# Minibinder variants against a DUF3885 domain-containing protein

The target was a DUF3885 domain-containing protein from Bacillales.

Target sequence: MKSPAAQRLSEVMKNFPGVRLLPGFHVHWRETVHVPLNEGLDPLGADGRLAPGYFEEVARRAFVLLSRQTDADDELILVMNGYPARPGVIGKYLKHPKLKYRMDSGREIWHDGEERIPVCRLILPCRKGDVRWRPLLCAISGRDFAGQPRLRHAGSLYPPDVFVVNETKRSIFHMYDDRGVDLFKQSTE

Starting binder sequence: MSLREKAEKVRKKLRKLGINASLKVGEDMIIVLDDDNNVLATIRPREGEPLIFFLFLRGELRRIVVE

The two are predicted to dock like this:
Amino acid sequence: MKSPAAQRLSEVMKNFPGVRLLPGFHVHWRETVHVPLNEGLDPLGADGRLAPGYFEEVARRAFVLLSRQTDADDELILVMNGYPARPGVIGKYLKHPKLKYRMDSGREIWHDGEERIPVCRLILPCRKGDVRWRPLLCAISGRDFAGQPRLRHAGSLYPPDVFVVNETKRSIFHMYDDRGVDLFKQSTE
Amino acid sequence: MSLREKAEKVRKKLRKLGINASLKVGEDMIIVLDDDNNVLATIRPREGEPLIFFLFLRGELRRIVVE
């Protein structure tokens, strides 16, 4: 039996036929809009070190985009996938510790070529005001940089993914790394 | 170009630069590993984008441009 949050996610995902919240999301549905986040920026700074403020600026741009897509009263489902381990860090990005008791988990198999990778999916129904977005988006922006243990589970080869599913507006916001966001909007007009 | 073909280009580039690393190649990403199996980088190629990734080597961030 699926948890209540997993049932809600399954129901809203019926509005996105063929879309699965897994790596490669954008290649399976051609109505995804790609928005670059790092134009004009360079993570390589002076002296060969990470440019100060790079991830923060990427996160700021991502937050502007998210805020344009999201009203305060929108019903959201925050989804975080771990491969295979449960993503352990989401609580850092919740404004109230009690929100983690609203989390449910689900399981899925991701087929990475012939390899079968179990997915531990954290599912949190929430509102825009429940999440520390700038820190979370900043952590996502650094996920592909080794030595930046932001969202990466220690010892995991696969970095986690984060999806923001908007039940109210029928949209999906997926910042995949510092390069950009894939937006999916239901377009039935 | 397939992900495995891109991985071969990455492998050749790392060798040319004298960077000792191995690769794990999936369907959607290439994982760059050191001799101890620590992840040095994760590469997620996208159509129409150049193949560029970043490594930390001895505390310095290095841009690797494959194409």

Every structure and binding outcome described here was computationally predicted, not measured.

## Variant 1

Substituting I to K at binder position 31 was predicted to weaken binding. In the starting design, I31 on the second strand lay against the target's L157 and Y158. With lysine, the binder could not be placed reliably, perhaps because a charge suited this hydrophobic patch poorly. The starting design remained the incumbent, the best so far.

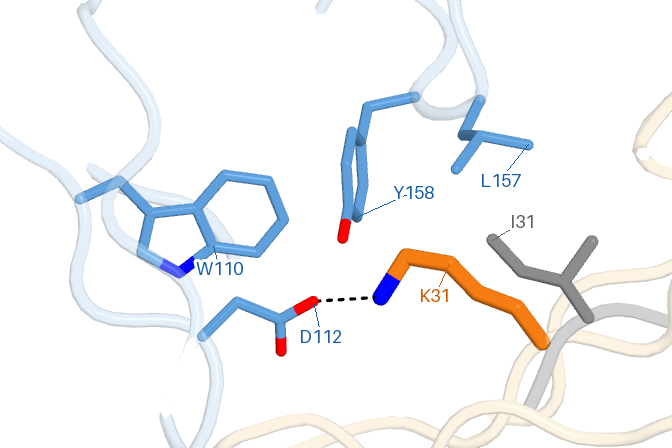
I to K at position 31, with the old side chain gray, the new one orange, and target W110, D112, L157 and Y158 blue. Each close-up shows one of several predicted models, with close polar atoms joined by dashes; the text goes by what most predictions agree on, which may be fewer bonds.

## Variant 2

Together, D to H at position 28 and E to K at position 60 were predicted to strengthen binding greatly. The binder's loop residue D28 had sat near the similarly charged target D112, whereas H28 rested against target P23 and G24. Position 60 only grazed the target, at G48 before and at D47 and G48 afterward. Binder M29 gained contact with target P23, and binder R46 stopped leaning on target R179.

Both substitutions removed a negative charge near a target aspartate, so reduced repulsion was plausible, although neither could be credited alone. Both were carried forward.

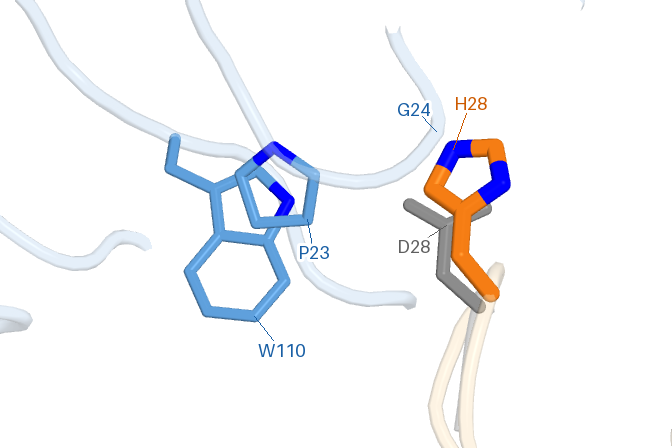
D to H at position 28, with target P23, G24 and W110.

## Variant 3

For I to F at position 31, the predicted effect was negative. The ring met target L157 and Y158 as isoleucine had, but binder M29 lost contact with target P23, and binder T42 with target P159. Hydrophobicity alone seemed insufficient, and the bulkier side chain may have displaced its neighbors. I31 was kept.

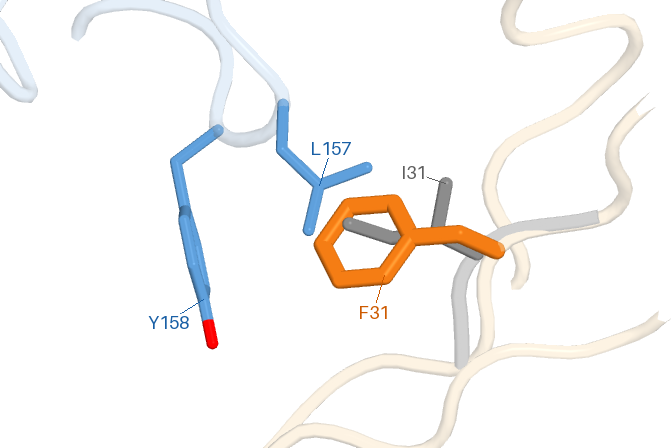
I to F at position 31, beside target L157 and Y158.

## Variant 4

The variant with L to F at position 61 was predicted to bind more tightly. This loop residue kept its contacts with target L44, L50 and F145 and its backbone hydrogen bond to G48, and now also reached A146. Elsewhere, binder R44 gained a salt bridge to target D177 and binder F54 met target L44, while binder T42 lost a hydrogen bond to target R152. The larger ring probably filled the hydrophobic site better. F61 joined the incumbent.

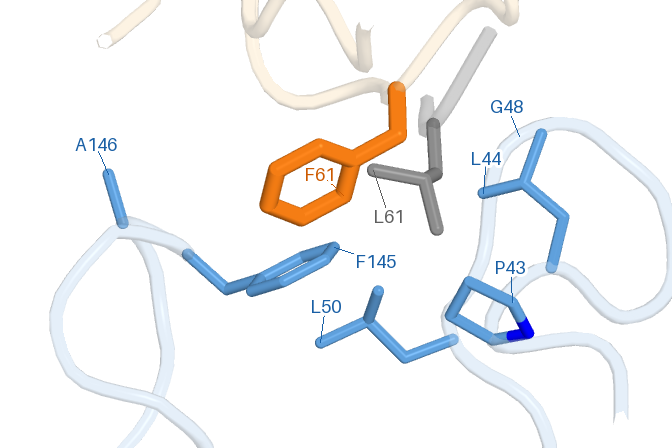
L to F at position 61, among target L44, G48, L50, F145 and A146.

## Variant 5

Combining R to I at position 44, K to A at position 60 and F to R at position 61 was predicted to impair binding severely. No dependable complex emerged. Binder R44 had formed salt bridges with target D144 and D177, K60 had touched target G48, and F61 had occupied the hydrophobic site. Burying a charge there was one possible cause, inseparable from the other changes. The incumbent stood.

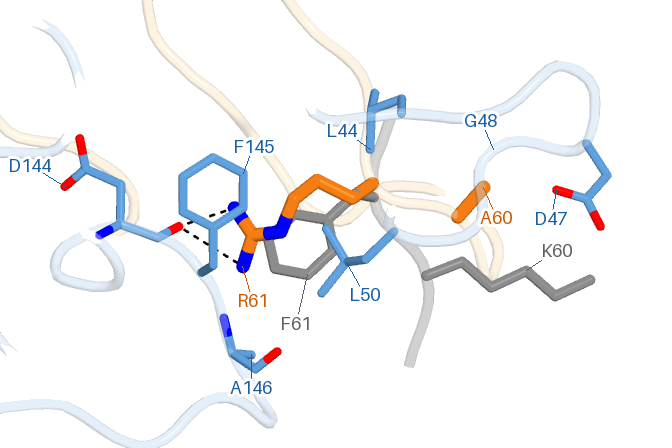
F to R at position 61 and K to A at position 60, with target L44, G48, L50 and F145.

## Variant 6

With R to Y at position 46, the design was expected to be a weaker binder. Tyrosine preserved this loop position's contacts with target H26, H34 and Y176, but the salt bridge to target D182 became a hydrogen bond. That suggested the positive charge mattered more than added aromatic packing. R46 was retained.

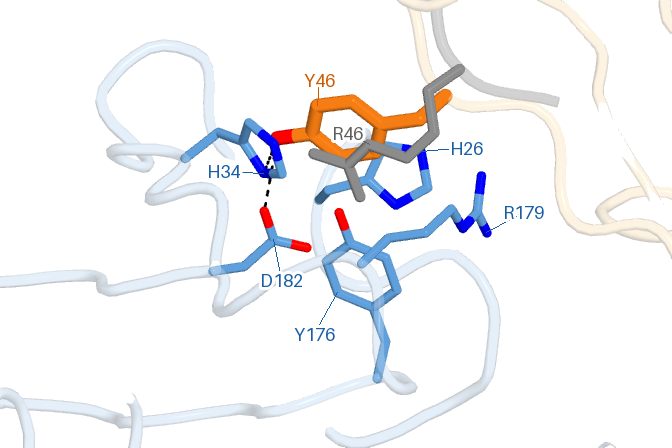
R to Y at position 46, with target H26, H34, Y176 and D182.

## Variant 7

Pairing E to I at position 27 with F to A at position 56 left predicted binding essentially unchanged. Loop position 27 traded a backbone hydrogen bond to target D112 for nonpolar contacts with target Y83, I117 and Y158. A56 scarcely reached target A146, where F56 had rested.

Binder M29 gained contact with target P159, binder K24 lost its salt bridge to target E115, and binder R44 switched from target D144 and D177 to D161. Gains and losses may have cancelled, and the variant was not adopted.

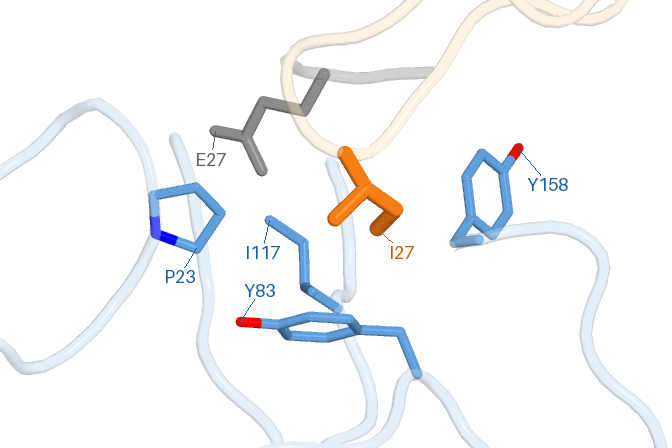
E to I at position 27, with the old binder laid onto the new pose beside target P23, Y83, I117 and Y158.

## Variant 8

The combination of E to I at position 27, L to P at position 55 and F to A at position 56 was predicted to improve binding. I27 nestled against target P23, Y83, I117 and Y158, and binder T42 gained a backbone hydrogen bond with target D144. A56 again only skimmed target A146, and the salt bridges shifted as in variant 7.

Only the proline distinguished this variant from that one, yet position 55 made no consistent target contact before or after. Proline restricts the backbone, so it may have helped indirectly by shaping the loop. All three substitutions entered the incumbent.

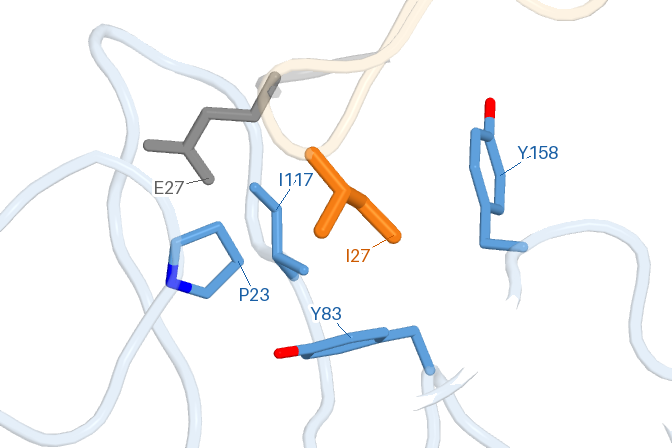
E to I at position 27 near target P23, Y83, I117 and Y158, with the old binder overlaid on the new pose.

## Variant 9

For F to Y at position 61 with R to P at position 63, the predicted effect was strongly negative. The binder's placement became uncertain. Its loop residue R63 had formed a salt bridge with target D42 and lain along target L44. Proline could not supply that charge, while tyrosine added a hydroxyl where F61 had met target L50 and F145. Either could have contributed, and neither was kept.

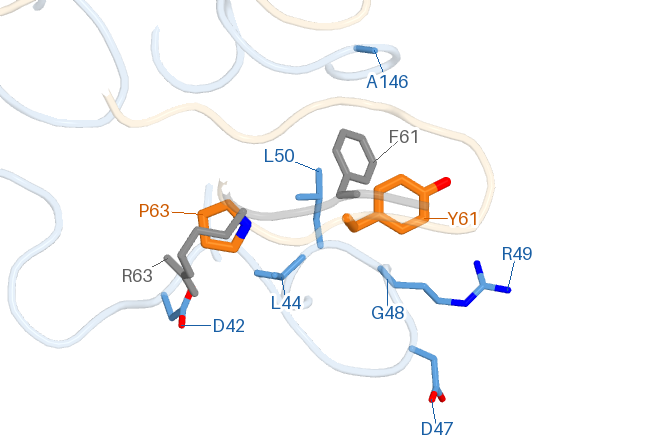
F to Y at position 61 and R to P at position 63, laid onto the earlier pose near target D42, L44, G48 and L50.

## Variant 10

On its own, R to Y at position 63 was predicted to weaken binding sharply. No trustworthy bound arrangement was found. Tyrosine could in principle cover target L44, but could not replace the salt bridge to target D42, pointing to that charge pair as an anchor. R63 stayed.

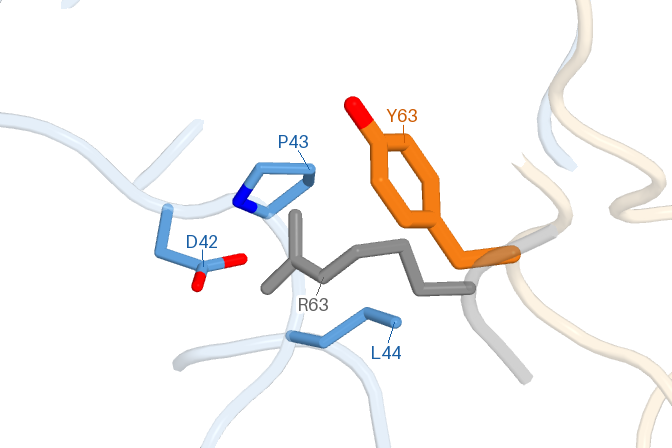
R to Y at position 63, with target D42, P43 and L44.

## Variant 11

The variant carrying A to Y at position 41 and R to N at position 63 was predicted to bind far more weakly. It lacked a reliable placement. Losing the salt bridge to target D42 might have sufficed, though tyrosine could also have crowded the third strand, where binder A41 had just brushed target D144. Both substitutions were dropped.

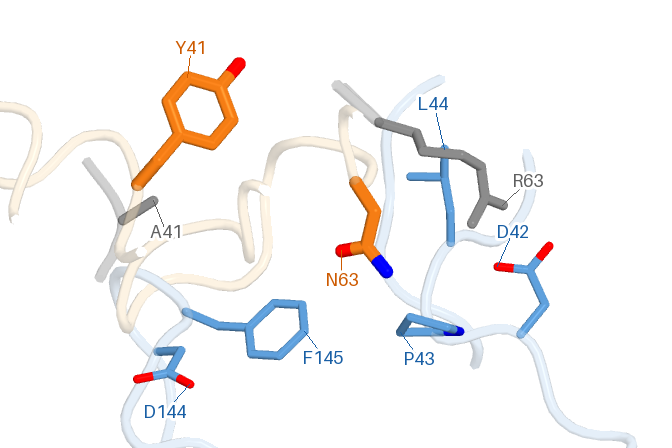
R to N at position 63 and A to Y at position 41, laid onto the earlier pose near target D42, L44, D144 and F145.

## Variant 12

Substituting G to L at position 26, F to L at position 54 and F to R at position 61 was predicted to impair binding greatly. The complex could not be modelled with confidence. Binder F54 and F61 had together covered target P43, L44, L50 and F145, while binder G26 had grazed target Y158. As in variant 5, arginine probably suited the nonpolar site poorly, but its effect was not isolated. The incumbent was unchanged.

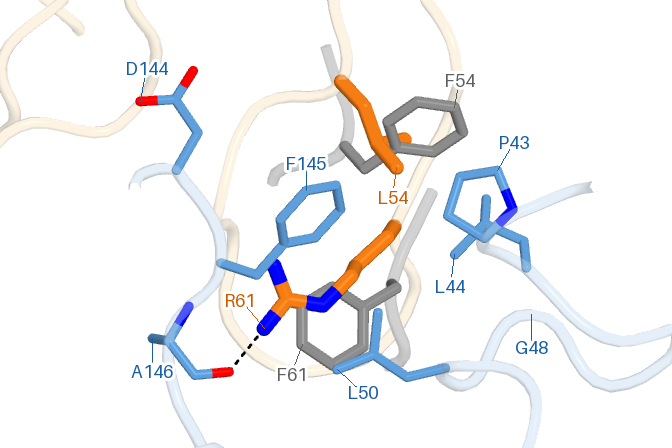
F to R at position 61 and F to L at position 54, with target P43, L44, L50 and F145.

## Variant 13

The predicted effect of L to Q at position 40 with R to N at position 44 was neutral. Position 40, on the third strand, remained at the fringe of target A146. N44 gave up the salt bridge to target D161 but kept the backbone hydrogen bond to target R179. It also hydrogen-bonded to target R143 and D144 and removed a positive charge near the former, which may have compensated. Neither substitution was carried forward.

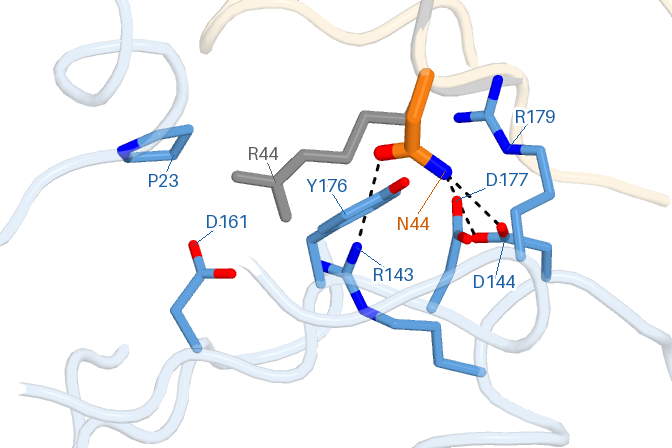
R to N at position 44, with target R143, D144, D161 and R179.

## Variant 14

With R to Q at position 44, the design was expected to bind about as well as the incumbent. Glutamine lost the salt bridge to target D161, hydrogen-bonded to the backbone of target Y176, and kept its own backbone bond to target R179. The position appeared to accept polar side chains without needing a charge. R44 remained.

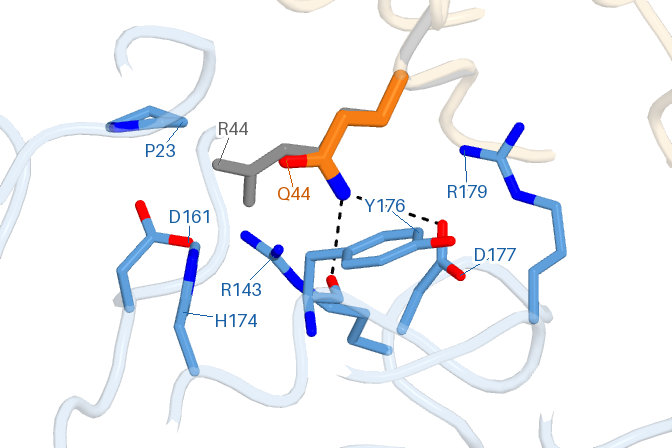
R to Q at position 44, with target R143, D161, Y176 and R179.

## Variant 15

Introducing I to V at position 27 and A to L at position 56 made no appreciable difference to predicted binding. Valine still met target Y83, I117 and Y158 but no longer P23, while leucine restored fuller contact with target A146. The changes may have been minor or offsetting. The incumbent kept I27 and A56.

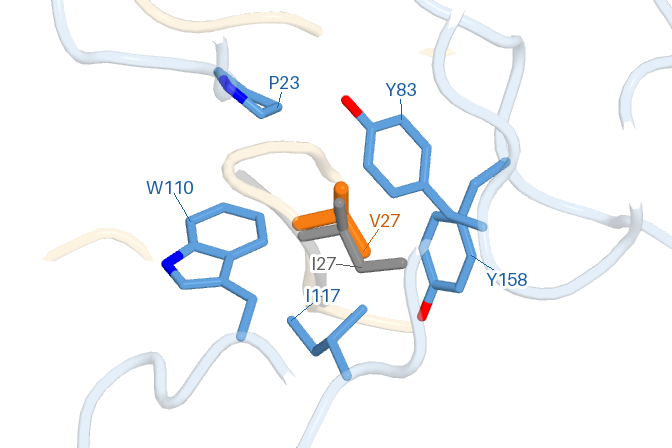
I to V at position 27, with target P23, Y83, I117 and Y158.

## Variant 16

The variant with G to S at position 26, I to E at position 27 and F to V at position 61 was expected to be a much weaker binder. E27 left the hydrophobic patch for the like-charged target D112, which S26 also brushed. V61 touched target L44 and L50 but lost F145 and the backbone bond to G48.

Binder T42 lost its hold on target D144, although binder K24 regained its salt bridge to target E115. Poorer packing at both hydrophobic patches was a likely explanation. None of the substitutions was kept.

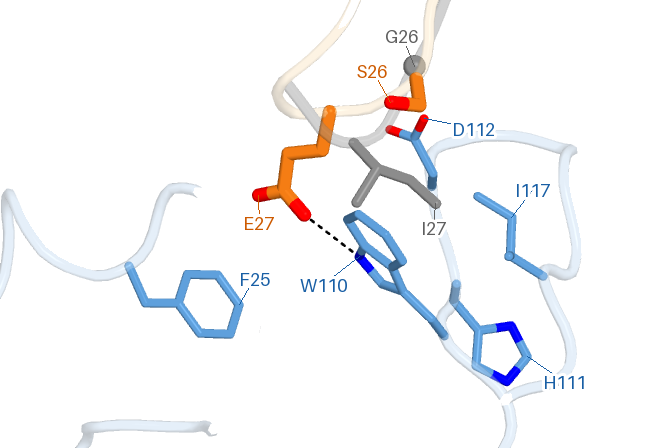
I to E at position 27 and G to S at position 26, with the old binder laid onto the new pose near target W110, D112 and I117.

## Variant 17

Together, E to A at position 49, A to F at position 56 and R to F at position 63 were predicted to weaken binding greatly. No convincing complex resulted. The substitutions removed the salt bridges from binder E49 to target R179 and from binder R63 to target D42. Since earlier incumbents had tolerated F56, the lost charges seemed the likelier cause. The incumbent stood.

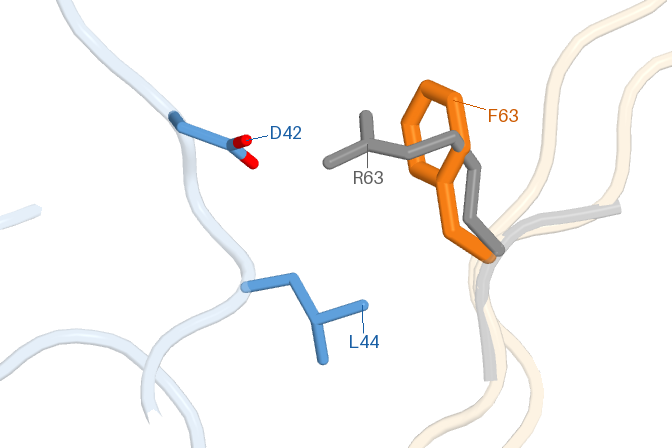
R to F at position 63, laid onto the earlier pose beside target D42 and L44.

## Variant 18

For G to F at position 26, M to F at position 29 and R to N at position 46, the predicted effect was strongly negative. The binding geometry was left unresolved. Binder M29, on the second strand, had fitted against target Y83, Y158 and P159, with binder G26 nearby. The new rings may have crowded that area, while N46 could not form a salt bridge with target D182. These causes could not be separated, and the variant was discarded.

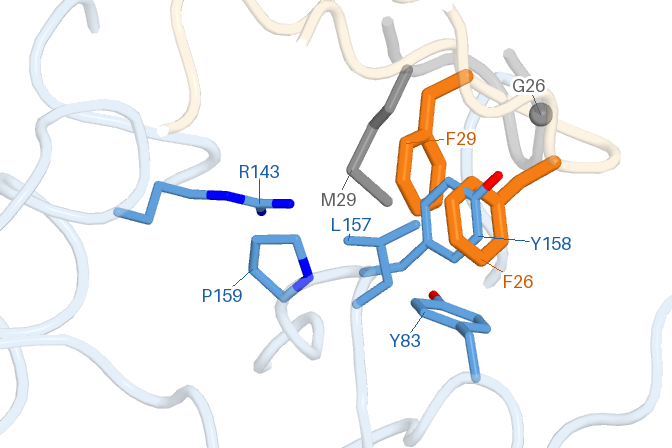
M to F at position 29 and G to F at position 26, laid onto the earlier pose near target Y83, L157, Y158 and P159.

## The final design

Variant 8 was the best overall and was predicted to bind far more tightly than the starting design. Its accumulated substitutions gave it I27, H28, P55, A56, K60 and F61, and its interface was modelled with confidence.

Final binder sequence: MSLREKAEKVRKKLRKLGINASLKVGIHMIIVLDDDNNVLATIRPREGEPLIFFPALRGKFRRIVVE

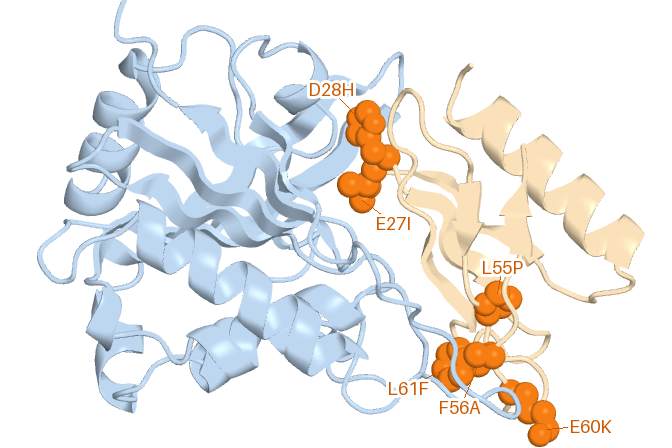
The whole final complex, with the target pale blue, the binder pale orange and side chains differing from the start as orange spheres.

## What this target wanted from a binder

The predictions favored nonpolar side chains on two target patches. Around target P43, L44, L50 and F145, the binder used F54 and F61, with phenylalanine preferred over leucine at 61. Around target Y83, I117 and Y158, it used I27, M29 and I31. Both lysine and phenylalanine were disfavored at 31.

The predictions also favored arginine at binder positions 63 and 46, opposite target D42 and D182. Every variant replacing either was expected to bind more weakly. Binder E49 paired with target R179 but was never changed alone. Position 44 tolerated neutral polar residues, and position 56 accepted several sizes.

Binder P55 was favored alongside I27 and A56, apparently for loop shape, and H28 with K60 was preferred over the original acidic pair. The combined variants suggested avoiding negative charge near target D112 and charged or small side chains at binder position 61.